# Editing a minibinder against a helix of a Streptosporangium protein

The binder covered one face of a long helix near the C-terminus of a winged helix-turn-helix domain-containing protein from Streptosporangium. Leucines, valines and other nonpolar residues formed a stripe along this face, bordered by charged and polar side chains. The binder was a 94-residue minibinder with three helices.

Target sequence: MRRTKQMVEKTGQPAYLQIVDELRGQIRTGSLTPGTALPSIAQLGERFDVSASVVKAAISVLRTEGLVIGQQGKGVFVRQPPAEAPRPETPDVNAEILDQLAQTRQSVKELGDRLAALEAAVFAEPK

Starting binder sequence: SNELQEELDRLIDRVGDVIERLLESPDPGAREVARDLREVHQDLRASSRRATDINEAIRRGGRKGAEENRAGVEALKRINAELLERMDRILDRL

Modelled complex:
């Protein structure tokens, strides 16, 4: 079941980044309320007309950006940021480095996608 | 946490499996791809060891550990970006 259909554009930007931009905007405006669950991977795939792998890539980026968090067995939730508080009183260099490590995890996921594409190209039946 | 390490280790295993499958092929092109992937595989192993060191230093050192690892994290990001470019070049030749 789908409440609002949102289509990704056929542009030079990868589909998962377009989904990230859309969801980030919804979180920023409050349309996706902090502390609530994101639609399931299946619901997001249907909403954006993309595969589960594309949705997972988009969620991974949002998690890396600190906008969502995963709860084992319960799904992905919009992080409850200090919406009224502009920032922590004591900026933490550890938080910056941990965020950079999370971005590195995104690169590892992208490498996995390239490997899957290579497997498909090399081992699948040619057309 | 160890999520990056685990993801790197799984990727390393997958690349190794693909290399083995390519080496079983009689196609000379598969041997070339396998050779290129061996370089990726070696760099991924180095990245995994560095990620482990960085995570341990962060856990141990707090603020100072994170600062000492800033250059290390930048190097890891650069290595992964280079690996992505290399993978894209391999794919373009297929």
């Amino acid at each position: 079941m789908r409440r609002t259909k949102q289509m990704v554009e056929k542009t030079g930007q990868p589909a998962y980044l377009q989904i990230v931009d859309e969801l980030r905007g919804q979180i920023r405006t409050g349309s996706l309320t902090p502390g609530t669950a994101l639609p399931s991977i299946a619901q997001l795939g249907e909403r954006f007309d993309v595969s589960a792998s594309v949705v997972k890539a988009a969620i991974s980026v949002l998690r890396t950006e600190g906008l969502v968090i995963g709860q084992q067995g319960k799904g992905v939730f919009v992080r409850q940021p200090p919406a009224e508080a502009p920032r922590p009183e004591t900026p933490d260099v550890n938080a910056e480095i941990l965020d950079q490590l999370a971005q590195t995890r995104q690169s590892v996921k992208e490498l996995g996608d390239r490997l899957a594409a290579l497997e498909a190209a090399v081992f699948a039946e040619p057309k | 946490s160890n999520e990056l390490q685990e993801e790197l280790d799984r990727l390393i295993d997958r690349v190794g499996d693909v290399i083995e499958r390519l080496l079983e092929s009689p196609d000379p092109g598969a041997r070339e791809v396998a050779r290129d992937l061996r370089e990726v595989h070696q760099d991924l192993r180095a990245s995994s060891r560095r990620a482990t060191d960085i995570n341990e230093a962060i856990r141990r050192g707090g603020r100072k550990g994170a600062e000492e690892n800033r250059a290390g994290v930048e190097a890891l990001k650069r290595i992964n970006a280079e690996l992505l470019e290399r993978m894209d070049r391999i794919l373009d030749r297929l």

All structures and effects on binding were computed, reflecting a prediction model's assessment of the interface rather than any measurement. Each mutant was made from, and compared with, the best design so far, called the template. Residues belong to the binder unless marked as the target's.

## E3Q, E67K, R70K and L76Y

The mutant combining E3Q, E67K, R70K and L76Y scored far below the starting design. E3 had formed a salt bridge with target R105, and R70 had paired with target E96 while lying against target I97. L76 had rested on target T104, whereas E67 had no stable contact. The mutant could not be placed reliably on the target. A lost charge pair or crowding by tyrosine may have contributed, but the edits were not separated.

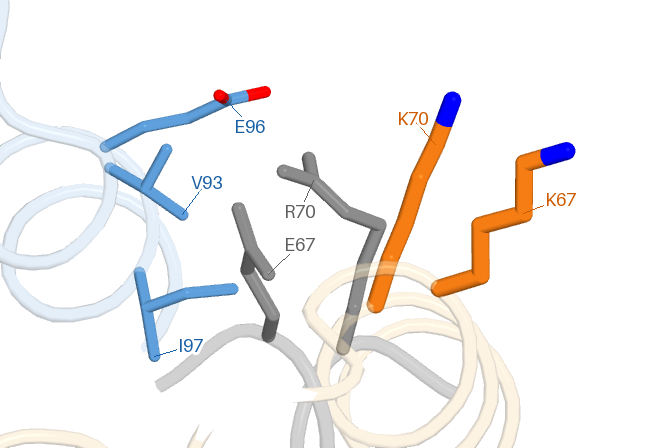
R70K and E67K overlaid on the template's pose near target V93, E96 and I97, with old side chains in gray, new ones in orange and target residues in blue. Here and below, any dashes link polar atoms that lie close in one sampled model; the text goes by what most predictions agree on, which may be fewer bonds.

## G61D

G61D was disfavored by the calculation. Neither glycine nor aspartate at this helix 2 position made a lasting contact with the target, and the only gain was elsewhere, between I90 and target L118. The contacts did not explain the decline.

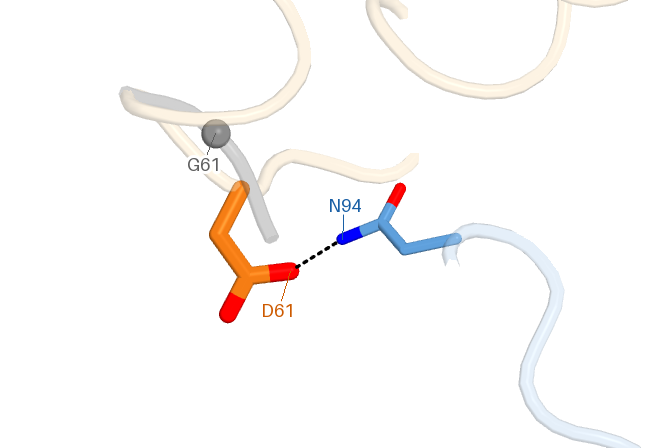
G61D, shown with target N94.

## E3D, L84V, M87L and L91G

Together, E3D, L84V, M87L and L91G scored below the template. The shorter D3 lost the salt bridge to target R105. In helix 3, V84 kept target E110 and L111 but no longer reached target R114, while L87 kept that arginine and lost target L115. L91 had covered target R114, A117 and L118, of which glycine only grazed the last. Thinner packing and the missing charge pair probably outweighed new helix 1 contacts with target V108 and V122.

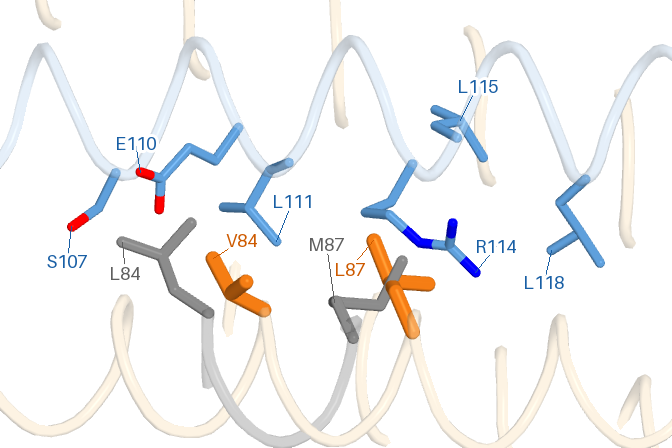
L84V and M87L beside target E110, L111, R114 and L115.

## A66L

The calculation favored A66L, and this mutant became the template. In helix 3, alanine had brushed target V93, N94 and I97, and leucine made similarly light contact with the latter two. A larger nonpolar side chain may have suited this end of the hydrophobic stripe, although the contacts showed no clear gain, and M87 lost its contact with target L115.

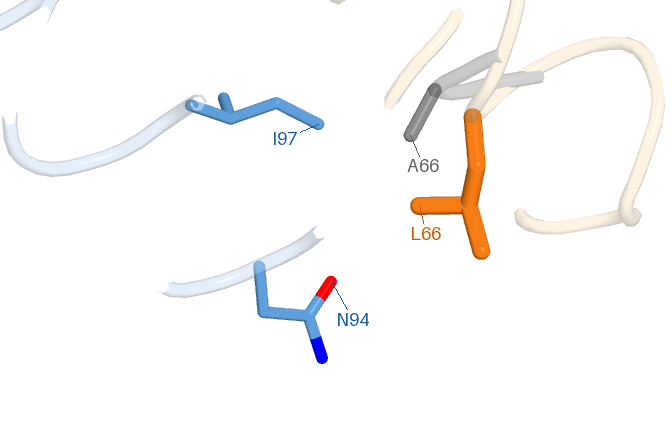
A66L near target N94 and I97, with the earlier binder superimposed on the new pose.

## L37A

L37A scored far below the new template. Leucine had reached from helix 2 to target L118, and with alanine there was no dependable prediction of how the chains met. This single edit suggested that a methyl group was too small to fill the space beside the target leucine, or to support the surrounding binder helices.

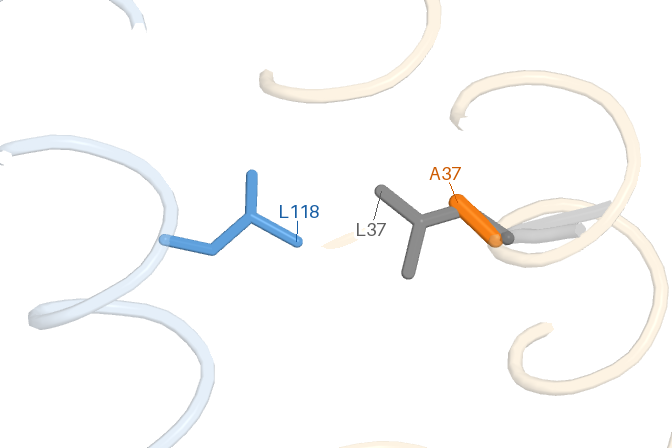
L37A placed on the template's pose, beside target L118.

## E3R, L22R, E32D and L94Q

The combination of E3R, L22R, E32D and L94Q was disfavored. R3 replaced the salt bridge to target R105 with a glancing contact between like charges. L22 had lain against target V122 and F123; arginine kept the valine and paired with target E125, but left the phenylalanine. Q94 retained target L118 and lost target V122, while position 32 stayed off the interface. The new salt bridge apparently did not offset the losses, which included the contact of L11 with target L111.

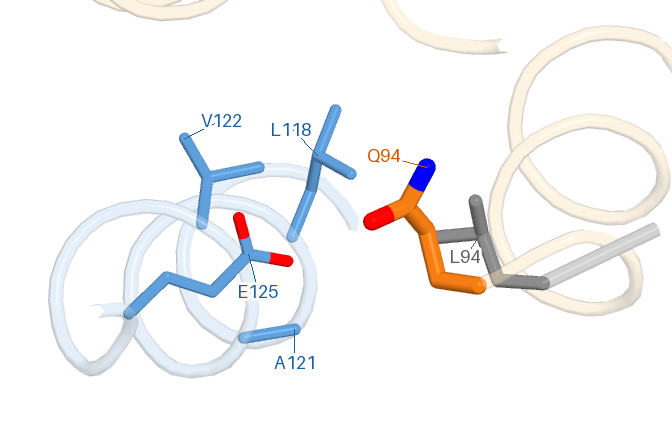
L94Q among target L118, A121, V122 and E125, with the earlier binder superimposed on the new pose.

## E3P and L94A

With E3P and L94A, the design scored below the template. Proline still lay against target R105 but could not form a salt bridge. At the binder's C-terminus, leucine had nestled against target L118 and V122, whereas alanine only skimmed these and target A121. Either the lost charge or the reduced nonpolar cover could have been responsible.

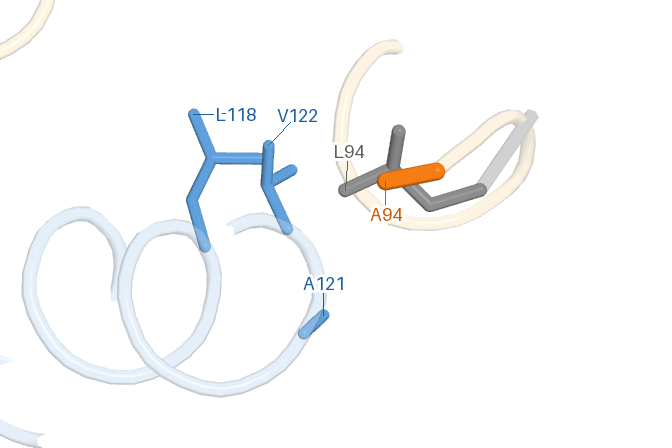
L94A near target L118, A121 and V122, with the earlier binder aligned to the new pose.

## L37E

The calculation strongly disfavored L37E. Where leucine had met target L118, glutamate left the binding arrangement uncertain. Burying a carboxylate beside a nonpolar side chain is costly, so this result, like that for alanine, pointed to a need for a well-fitting hydrophobic residue.

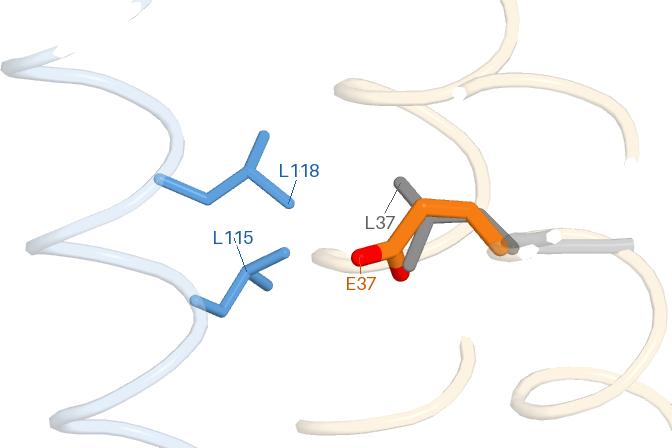
L37E overlaid on the template's pose, with target L115 and L118.

## E3Q, L66W, N69L and E82Q

The mutant carrying E3Q, L66W, N69L and E82Q scored about level with the template and was not retained. Light contacts in helix 3 became fuller ones, W66 with target N94, I97 and L98, and L69 with target I97. Position 82 remained uninvolved. In helix 1, however, Q3 lost target R105, L11 lost target L111, and R14 lost its hydrogen bond to the backbone of target G112. The gains and losses may have cancelled.

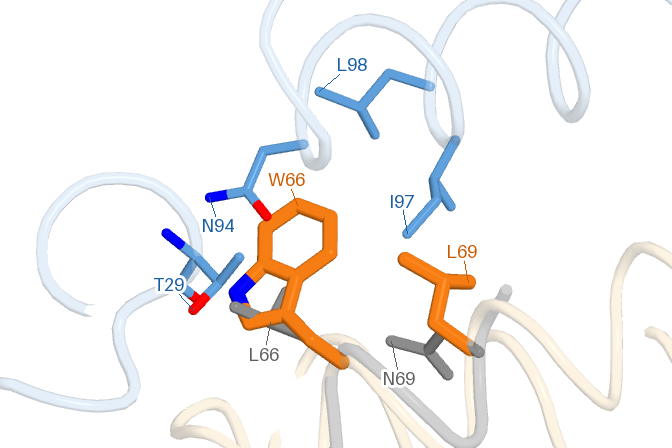
L66W and N69L near target N94, I97 and L98, with the earlier binder superimposed on the new pose.

## V73A and I90R

V73A with I90R fell far below the template. V73 had sat against target Q100 and L101, and I90 had lightly touched target L118. No trustworthy placement emerged for the mutant. Alanine may have left a gap, or arginine may have brought charge too near the hydrophobic stripe; the pair could not distinguish these explanations.

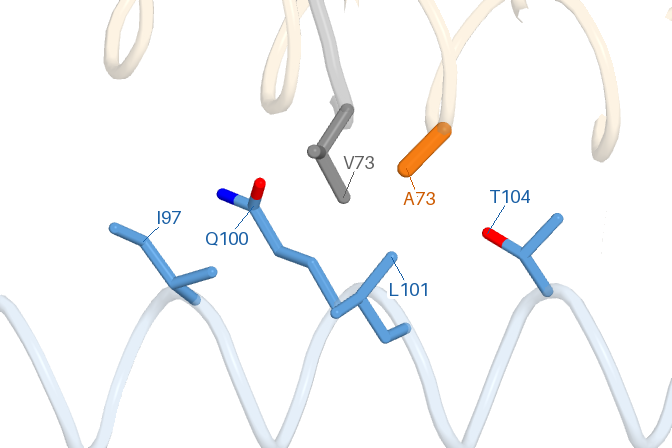
V73A among target I97, Q100, L101 and T104.

## R63G

The calculation was essentially indifferent to R63G, so the template stood. Arginine had made no persistent target contact, and glycine only brushed target N94. M87 regained target L115, but the long side chain at position 63 appeared dispensable.

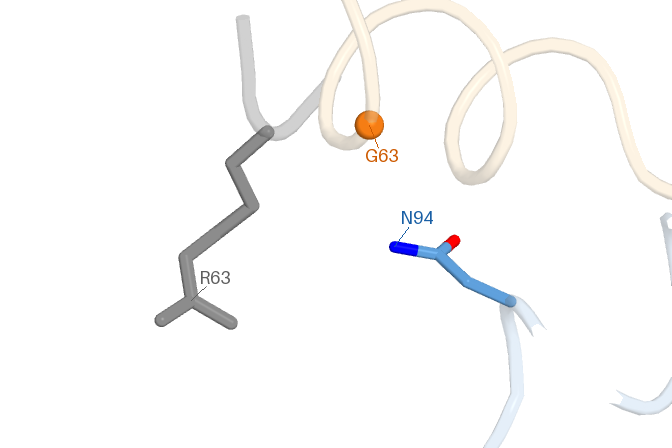
R63G beside target N94, with the earlier binder aligned to the new pose.

## E67R

E67R scored about the same as the template and did not replace it. Unlike glutamate, arginine reached target V93 and N94. Nearby, R63, L66 and R70 gained contacts with target N94, L98 and I97, respectively, while V73 lost target Q100. Broader contact at this end did not by itself improve predicted binding.

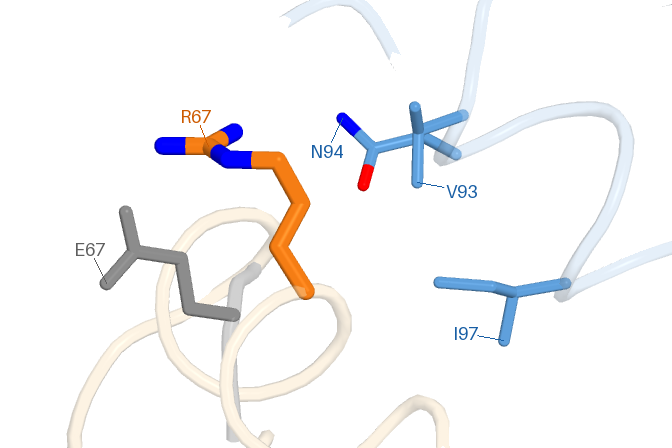
E67R with target V93, N94 and I97.

## D17E, G61D, R63G and E67R

Combined, D17E, G61D, R63G and E67R scored above the template, and all four were carried forward. None of the original residues had held a steady target contact, and neither did E17 or D61. G63 grazed target N94, while R67 lay against target V93 and formed a hydrogen bond to target N94. L66 settled against target N94 and L98, and R70 against target I97.

Individually, R63G and E67R had been neutral and G61D disfavored, the last on the starting design; D17E was never tried alone. The neighboring edits may together have positioned R67 for its hydrogen bond, but no single edit could be credited.

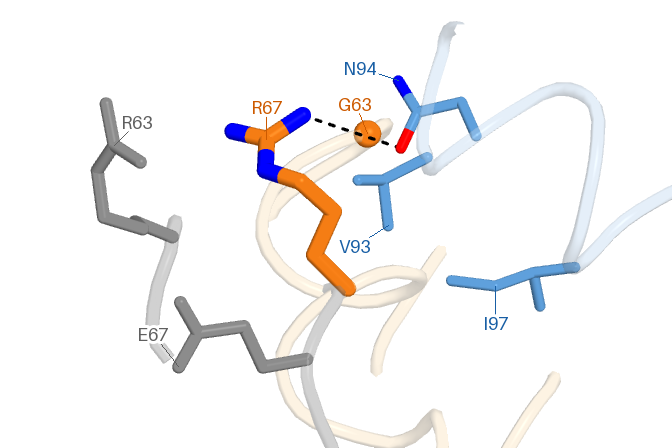
E67R and R63G near target V93, N94 and I97.

## E7N and L37F

The pair E7N and L37F was strongly disfavored. N7 lost the salt bridge to target R105 and only skimmed target V108, and the unedited E3 also parted from that arginine. F37 maintained the contact with target L118. The loss of charge pairing was a plausible cause, although the aromatic ring might also have shifted the fit of the helices.

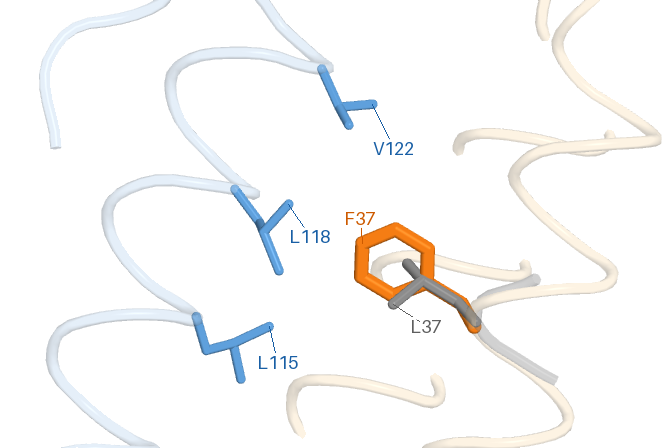
L37F beside target L115, L118 and V122, with the earlier binder superimposed on the new pose.

## N80A and A81Q

N80A together with A81Q was favored by the calculation, and both entered the template. N80 had rested against target T104, whereas alanine lightly touched target T104, S107 and L111. Position 81, previously without a stable contact, now brushed target S107. These slight contacts explained little. Alanine is a better helix former than asparagine and easier to bury, which may have helped, but its effect was not isolated.

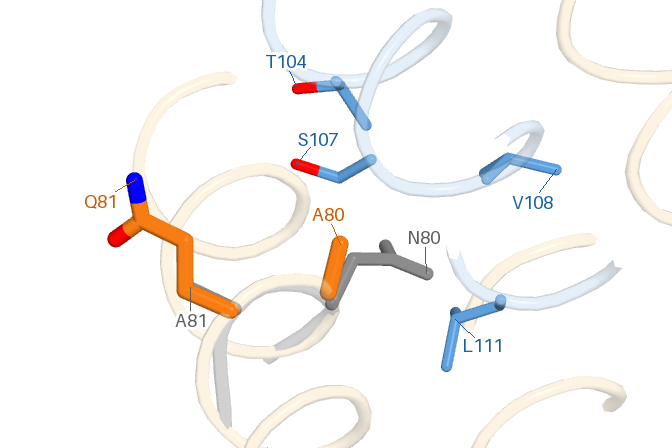
N80A and A81Q facing target T104, S107, V108 and L111.

## E7W, L37M, V73F and L91D

The mutant with E7W, L37M, V73F and L91D scored far below the template. It adopted a different pose, in which W7 lacked the salt bridge to target R105 and D91 lacked leucine's contacts with target R114, A117 and L118. M37 left target L118 for glancing contacts with target L111, R114 and L115. F73 kept target I97 and L101 but lost target Q100. Disturbing several anchors at once probably displaced the binder.

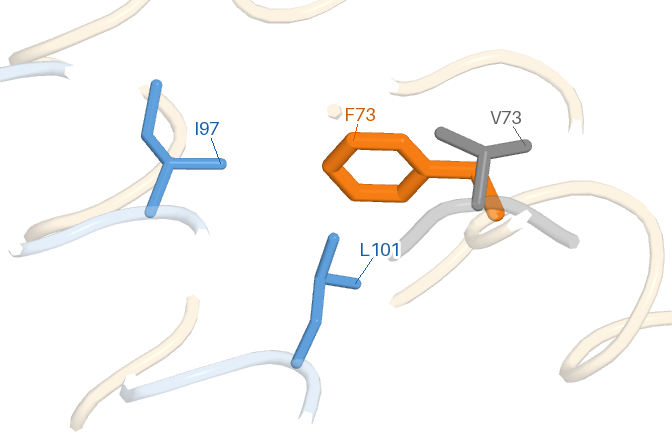
V73F near target I97 and L101, with the earlier binder aligned to the new pose.

## The resulting design and the target's preferences

The best design carried D17E, G61D, R63G, A66L, E67R, N80A and A81Q. It scored far above the starting binder, and its interface was predicted with confidence.

Final binder sequence: SNELQEELDRLIDRVGEVIERLLESPDPGAREVARDLREVHQDLRASSRRATDINEAIRRDGGKGLRENRAGVEALKRIAQELLERMDRILDRL

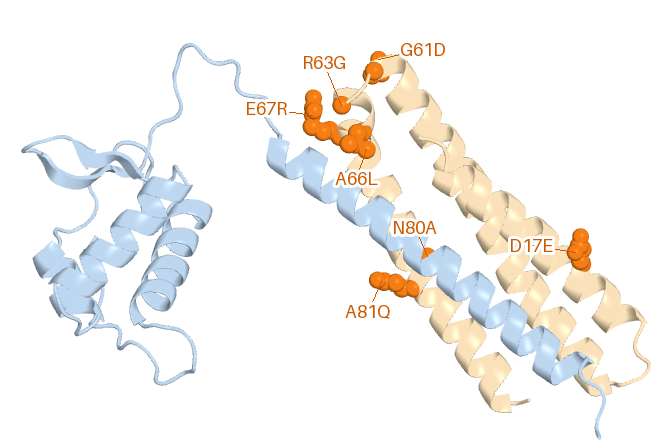
The final complex, with the target in pale blue, the binder in pale orange and side chains that differ from the start as orange spheres.

The predictions favored continuous aliphatic cover of the target's hydrophobic stripe. In helix 1, L4, L8, L11, V15, V18 and L22 followed it from target T104 to F123. V33 and L37 met target L118 from helix 2, while V73, L83, L84, M87, L91 and the terminal L94 completed the cover. The evidence was most direct for leucine at position 37; the other positions were edited only in combination or left untested.

Complementary charges lined the stripe, with E3 and E7 at target R105, R14 at target E119, R70 at target E96 and D88 at target R114. No mutant that replaced E3 or E7 scored above its template, though each carried other edits. The favored designs preserved this framework and added leucine at position 66 near target I97 and L98, a hydrogen-bonding arginine at 67 along with its companion edits, and a small alanine at 80 paired with glutamine at 81.

The predictions weighed against a very small or acidic residue at position 37, and against combinations that shrank or added charge to the nonpolar anchors. They favored keeping those anchors and the glutamates beside target R105 while adjusting the less engaged positions around them.